# A nanobody against a gliding motility-associated protein

The target was a gliding motility-associated C-terminal domain-containing protein from Flavobacteriaceae.

Target sequence: DNDGIPDYLDTDETVTIYNEFTPNGDGDNDTFYIEFIERYPNNNLEIYNRWGNLIYSKKGYDNTFKGVSNGRLNIDENSKLPVGTYFYVLDLGESGKEPLKGWLYINR

Starting nanobody, numbered sequentially along the chain: QVQLQESGGGLVQPGGSLRLSCAASGSTVSIDFMGWYRQPPGKQREWVATISEGGRPFYADSVKGRFAISRDNAKNTVYLQMNDLKPEDTAVYYCNAEAGSAESWGQGTQVTVSS

Here is the predicted structure of the unmutated complex.
Amino acid sequence: DNDGIPDYLDTDETVTIYNEFTPNGDGDNDTFYIEFIERYPNNNLEIYNRWGNLIYSKKGYDNTFKGVSNGRLNIDENSKLPVGTYFYVLDLGESGKEPLKGWLYINR
Amino acid sequence: QVQLQESGGGLVQPGGSLRLSCAASGSTVSIDFMGWYRQPPGKQREWVATISEGGRPFYADSVKGRFAISRDNAKNTVYLQMNDLKPEDTAVYYCNAEAGSAESWGQGTQVTVSS
């Protein structure tokens, strides 16, 4: 989906993924927002950087990713992720269905 | 503007192999991810494989174990080695690249698996 603007009337079977956000603390677009994700409580979200490293993983993703790594890499106080393009893999937990995947752009 | 040119498509018998190539040109920044999608006849375009700049591959379940994606960063080229091809792999295969939030697509190359 290339428009980035939500249309609440068009997304009634799966989720709507807003693939750019600005986790700069201004209260606007501060999280990776996935509309209707609450319908899929058994989901699993993984996010990878350009080098292929897992930088975020959450079972039961609930729109709380603010651009701070929680991946396998030893997390410290400076775990804010840099501006750039990341790759997400979102498994909605539905048997027989492939995970959703795509780009995630973190801007600040 | 990144420009992508696919090659390597063709007609092959079931069980055969093909190697697709996609060369990127015109990029002023590193290409974060490159990959392949395909559009089977009468179906929507579907994701096949992606490879990060660091070389980490990701695959759709339908091609795992049969397809291998690789990239040569010095040539800005991504490859898709397709083995054990099946009639359901018949599709137009499109190269895709993401650089600095800008997505680019190739024109597509036809792969036909038929006896």

Every structure and outcome here came from computational prediction, and none was measured.

## The three CDR loops

Let's begin with S30N/F58Y, in the binder's CDR1 and CDR2. Relative to the starting sequence, our first working design, predicted affinity was lowered. Neither molecule could be placed reliably on the target, so the comparison was uncertain and had no contacts to explain it. Both mutations were dropped.

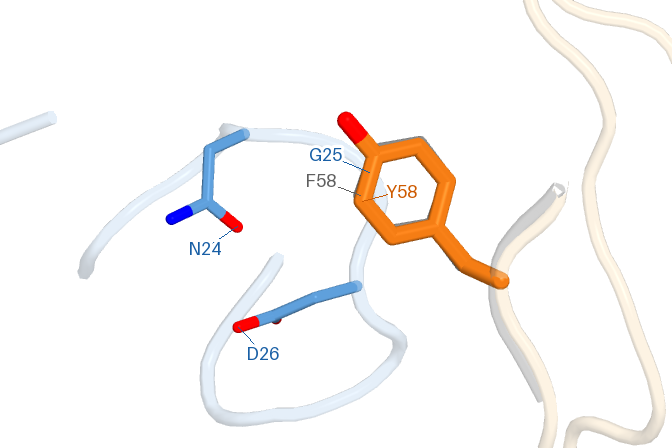
F58Y near target N24, G25 and D26, with the old binder laid onto the new pose, the old side chain in gray, the new one in orange and target residues in blue. The close-ups each come from a single predicted structure, whose polar contacts are dashed; the text goes by what most predictions agree on, which may be fewer bonds.

With S101R engineered into CDR3, the target was predicted to find a far tighter partner. With serine, the binder had no dependable placement. With arginine it settled onto the target, the new side chain lying against target Y105 and N107. Arginine's length and flat, charged tip may have supplied an anchor that serine could not. This became the working design.

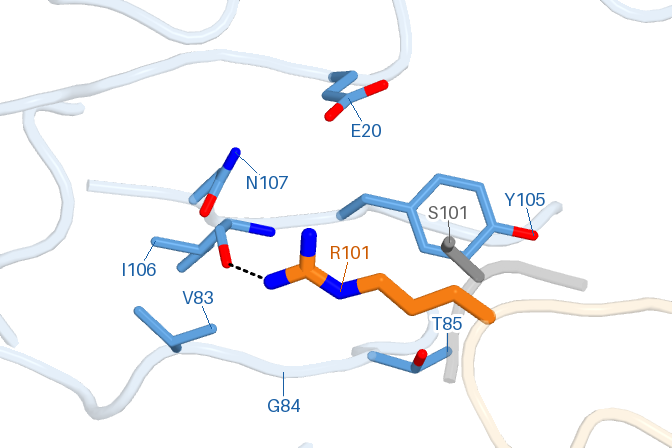
S101R with target E20, T85, Y105, N107 and their neighbours.

## CDR1 and CDR2 around the target's R50 loop

In round three, S30L made the binder far worse in the prediction. The CDR1 serine had only grazed target R50, yet with leucine the binding mode became uncertain. So light a contact did not explain so large a loss, and we kept serine.

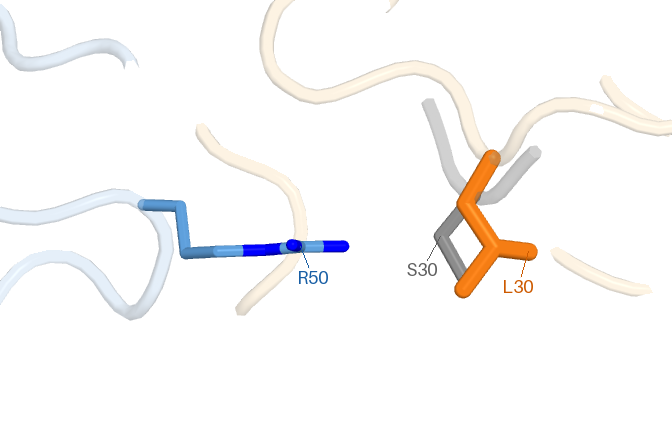
S30L beside target R50.

Following G54W in CDR2, the binder was expected to bind far less tightly. Its glycine had made a backbone-to-backbone hydrogen bond with target R50, and the tryptophan variant had no reliable pose. Glycine allows backbone angles that other residues resist, which may have helped this loop meet the target. G54 stayed.

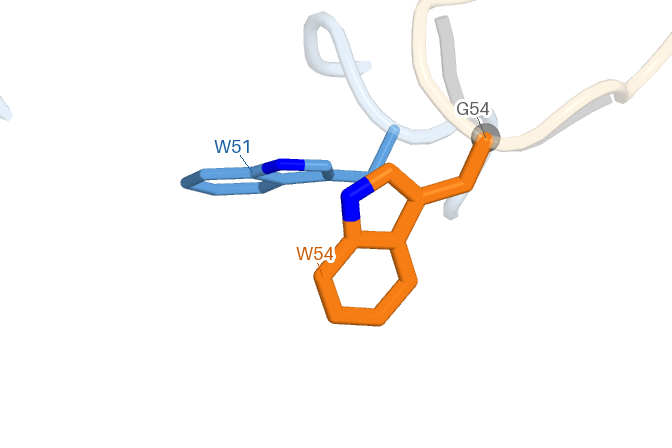
G54W beside target W51.

After F33L in CDR1, the modelled binder held on far more loosely than the working design. Its phenylalanine had nestled among target R50, T85, Y86, F87 and W103, and with leucine the model could no longer place the binder with confidence. Leucine is hydrophobic too, so this largely aromatic patch probably asked for a particular shape. We kept F33.

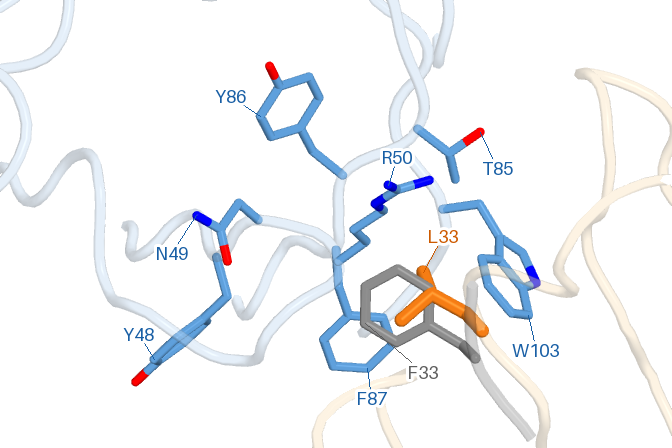
F33L among target R50, T85, Y86, F87 and W103.

Now consider F33L/G54T. Predicted affinity fell steeply, and the pair was discarded. The mutations disturbed both the binder's ring in that aromatic patch and its glycine at target R50, and no clear pose remained. F33L had been very damaging alone, so we could not tell what threonine contributed.

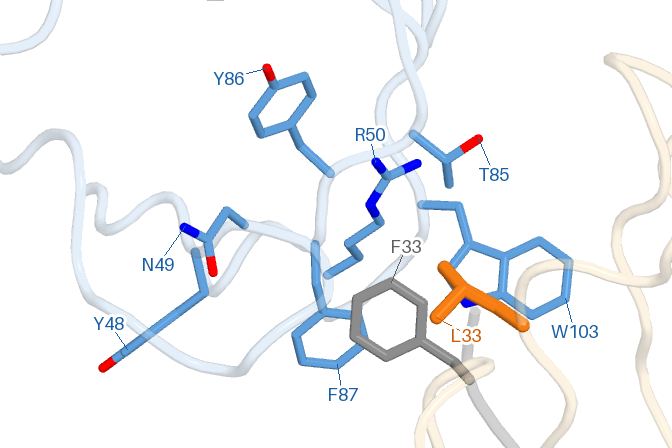
F33L, from the double mutant, with target R50, F87, W103 and their neighbours.

With F33M, the target was predicted to find a far looser partner. The phenylalanine's seat by target F87 and W103 again gave way to an uncertain placement. Methionine is flexible and often adapts to a pocket, but apparently could not stand in for a flat, rigid ring. The working design was unchanged.

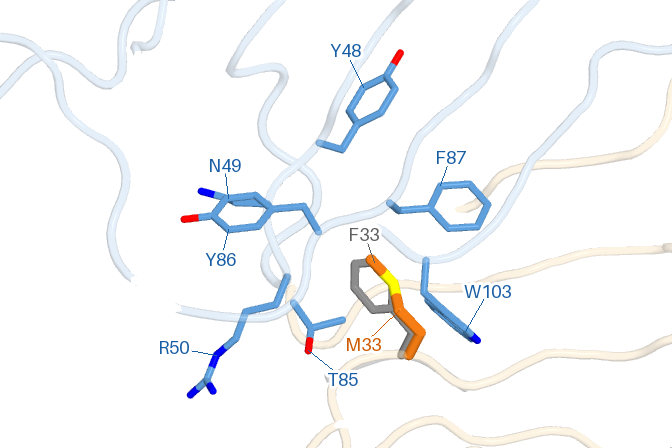
F33M with target R50, F87, W103 and their neighbours.

Round eight brought R56M in CDR2, which made the computed binding worse. The arginine had rested against target Y48 and G52 and hydrogen-bonded to the backbone of that glycine. Methionine kept only the touch on target G52, while binder S52 gained contact with target W51. The lost hydrogen bond and tyrosine contact probably outweighed that gain, and R56 was retained.

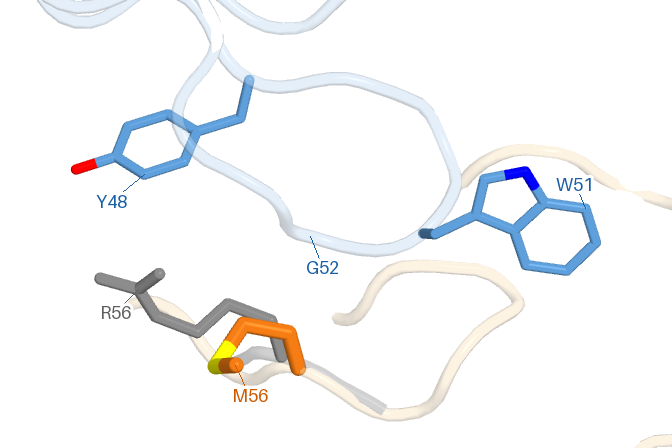
R56M with target Y48, W51 and G52.

Following F33Y, the binder was expected to bind far less tightly. Tyrosine preserved the ring and added only a hydroxyl, yet the arrangement against target R50, T85, Y86, F87 and W103 could no longer be trusted. Together with leucine and methionine, this suggested a site closely fitted to phenylalanine, which we kept.

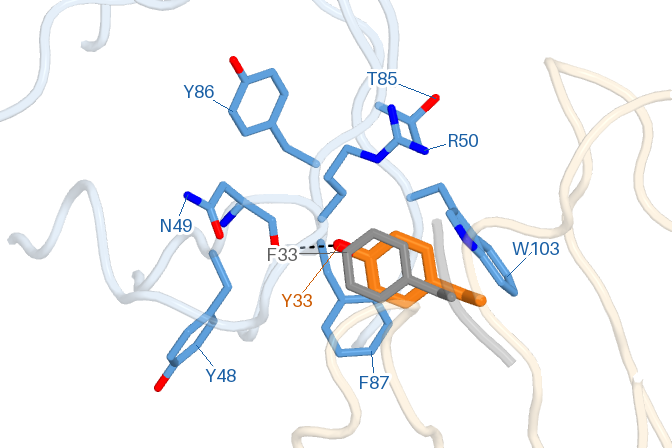
F33Y among target R50, T85, Y86, F87 and W103.

After G54A, the predicted hold was far looser than the working design's. A single added methyl group left the model unsure of the pose, where glycine had bonded to the backbone of target R50. Tryptophan's bulk was therefore unlikely to have been the whole problem earlier. G54 stayed.

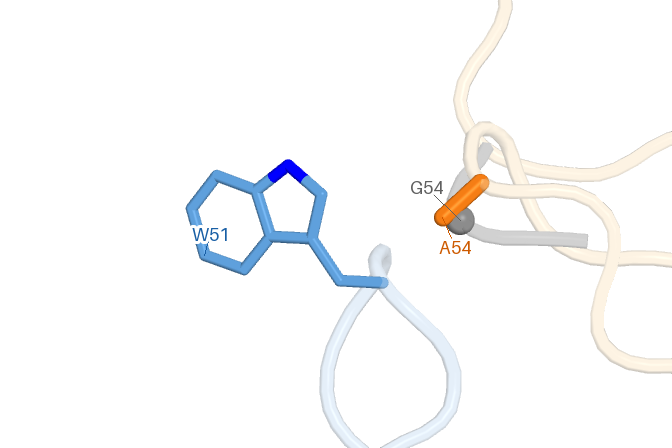
G54A beside target W51.

## CDR2 and CDR3 along the target's loop and strands

Take S52I/G54L, both in CDR2. Predicted affinity was sharply lowered. Binder S52 had hydrogen-bonded to the backbone of target W51 and G52, and binder G54 to that of target R50, whereas the double mutant had no settled position. Losing the glycine could have been enough, so isoleucine could not be judged separately. Neither was kept.

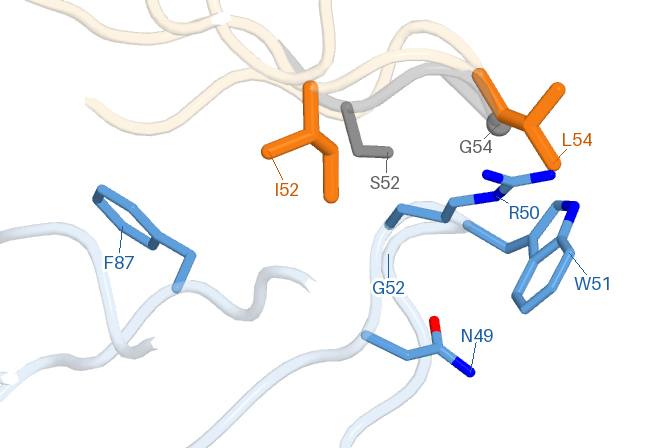
S52I/G54L with target N49, R50, W51, G52 and F87.

With S52Y alone, the target was predicted to find a far looser partner. The serine's hydrogen bonds to target W51 and G52 gave way to an unreliable pose. A large, rigid ring may not have fitted so close to the target's loop, and the mutation was dropped.

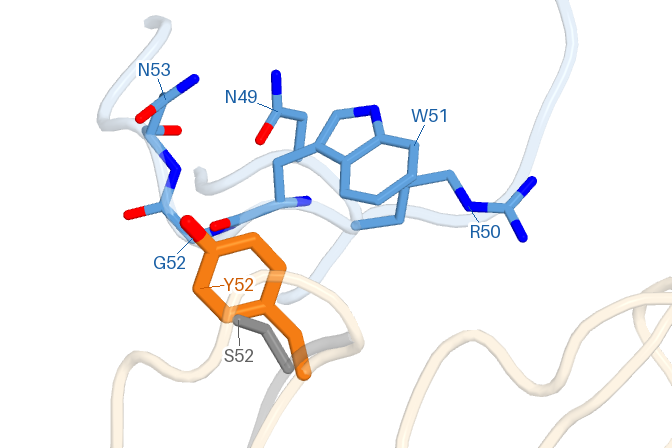
S52Y laid onto the earlier design's pose, with target N49 through N53.

In round thirteen, F58Y, this time by itself, made the modelled binding far worse. The CDR2 phenylalanine had lain against target Y48 and F87, and tyrosine left the placement in doubt. The hydroxyl may have been unwelcome on that hydrophobic surface, which would also fit the less certain result of round one. F58 remained.

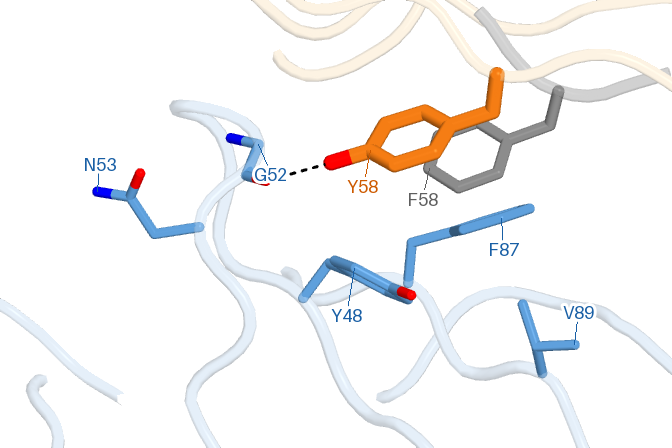
F58Y with target Y48, G52, N53, F87 and V89.

Following E53L in CDR2, the binder was expected to bind more tightly. The glutamate had formed a salt bridge with target R50. Leucine gave that up but kept the backbone hydrogen bond to R50 and the contacts with R50 and target W51. Elsewhere, binder R56 lost touch with target Y48.

Why might losing a salt bridge have helped? A charged group pays to shed water at an interface, and leucine may have better suited the tryptophan ring and the arginine's hydrocarbon stem. E53L joined S101R in the working design.

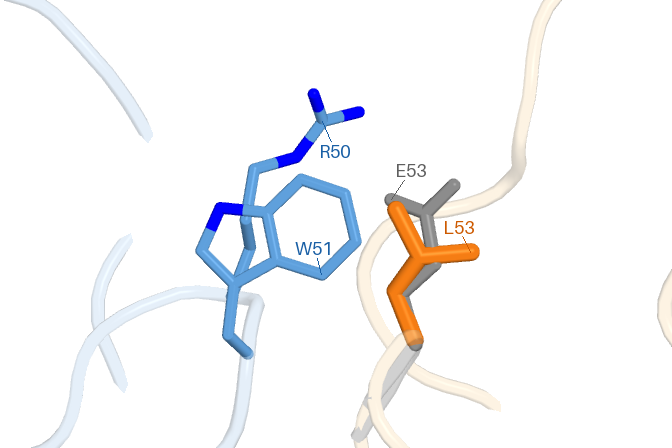
E53L with target R50 and W51.

After S52L/E98I, spanning CDR2 and CDR3, the binder was predicted to hold on more tightly than the working design. At binder position 52, serine's hydrogen bonds to the target's loop and its contact with W51 were exchanged for leucine's contact with target F87. Binder E98 had touched target T85, W103 and Y105, hydrogen-bonding to the tyrosine, while isoleucine touched only W103.

The surroundings shifted too. Binder D32 traded packing against target R50 for target T85, binder G54 gained backbone hydrogen bonding with target R50, and binder R56 recovered target Y48. Binder E103 lost a hydrogen bond to target W103. Hydrophobic side chains against aromatic rings plausibly explained the gain, though neither mutation could be credited alone. Evidently the serine's hydrogen bonds were dispensable in this setting. Both mutations were carried forward.

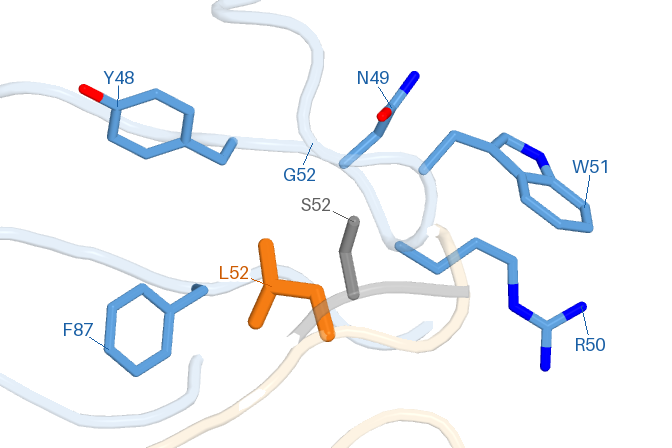
S52L with target Y48, N49, R50, W51, G52 and F87.

Consider G54K. Relative to the working design, predicted affinity was lowered. Lysine reached target W51, but the glycine's backbone hydrogen bond to target R50 disappeared, as did binder L53's contact with W51. A pose survived this time, perhaps because the rest of the interface had changed, yet the loop still seemed to fit best with glycine. We kept G54.

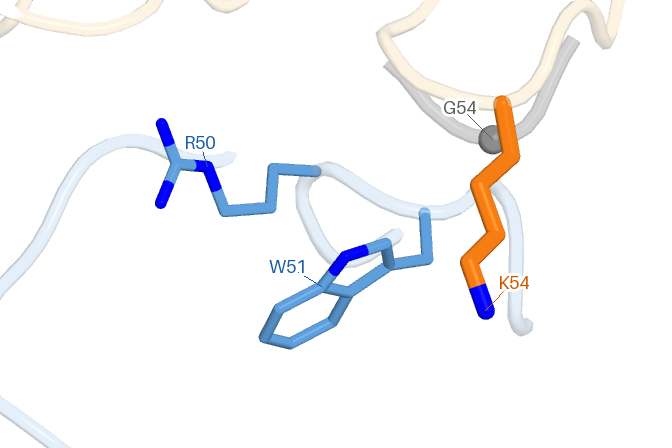
G54K with target R50 and W51.

## The whole interface

The best design overall carried S52L/E53L/E98I/S101R. It had a confidently modelled interface and was predicted to bind far better than the starting nanobody.

Final sequence: QVQLQESGGGLVQPGGSLRLSCAASGSTVSIDFMGWYRQPPGKQREWVATILLGGRPFYADSVKGRFAISRDNAKNTVYLQMNDLKPEDTAVYYCNAIAGRAESWGQGTQVTVSS

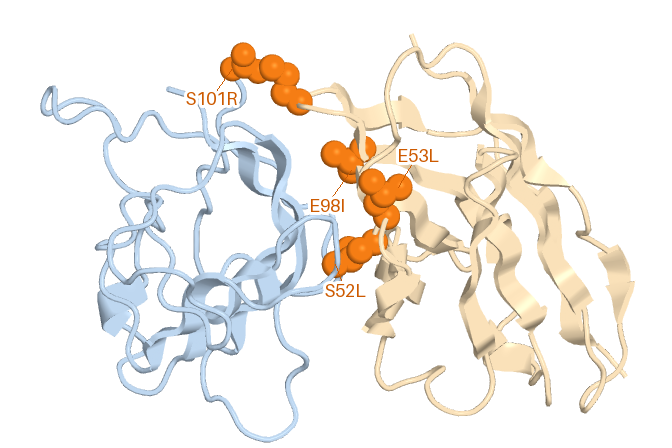
The final complex, with the target in pale blue, the binder in pale orange and the side chains that differ from the start as orange spheres.

So what did this target want? On its strands, the predictions favored hydrophobic partners: binder F33 against target T85, Y86, F87 and W103, and binder F58 against target Y48, F87 and V89. Binder L52 and I98, favored as a pair, met target F87 and W103 respectively.

At the target's R50 loop, the predictions favored leucine at binder position 53 and glycine at 54, both bonding through their backbones, and arginine at 56 to reach the backbone of target G52. Binder D32, never varied, formed a salt bridge with target R50. In CDR3 they favored arginine at 101, the mutation that first gave a credible pose, which ended up against target Y105 and salt-bridged to target E20.

The changes to avoid, by these predictions, were tyrosine at binder position 33, 52 or 58, an aliphatic substitute for F33, methionine at 56, leucine at 30, and giving up the glycine at 54.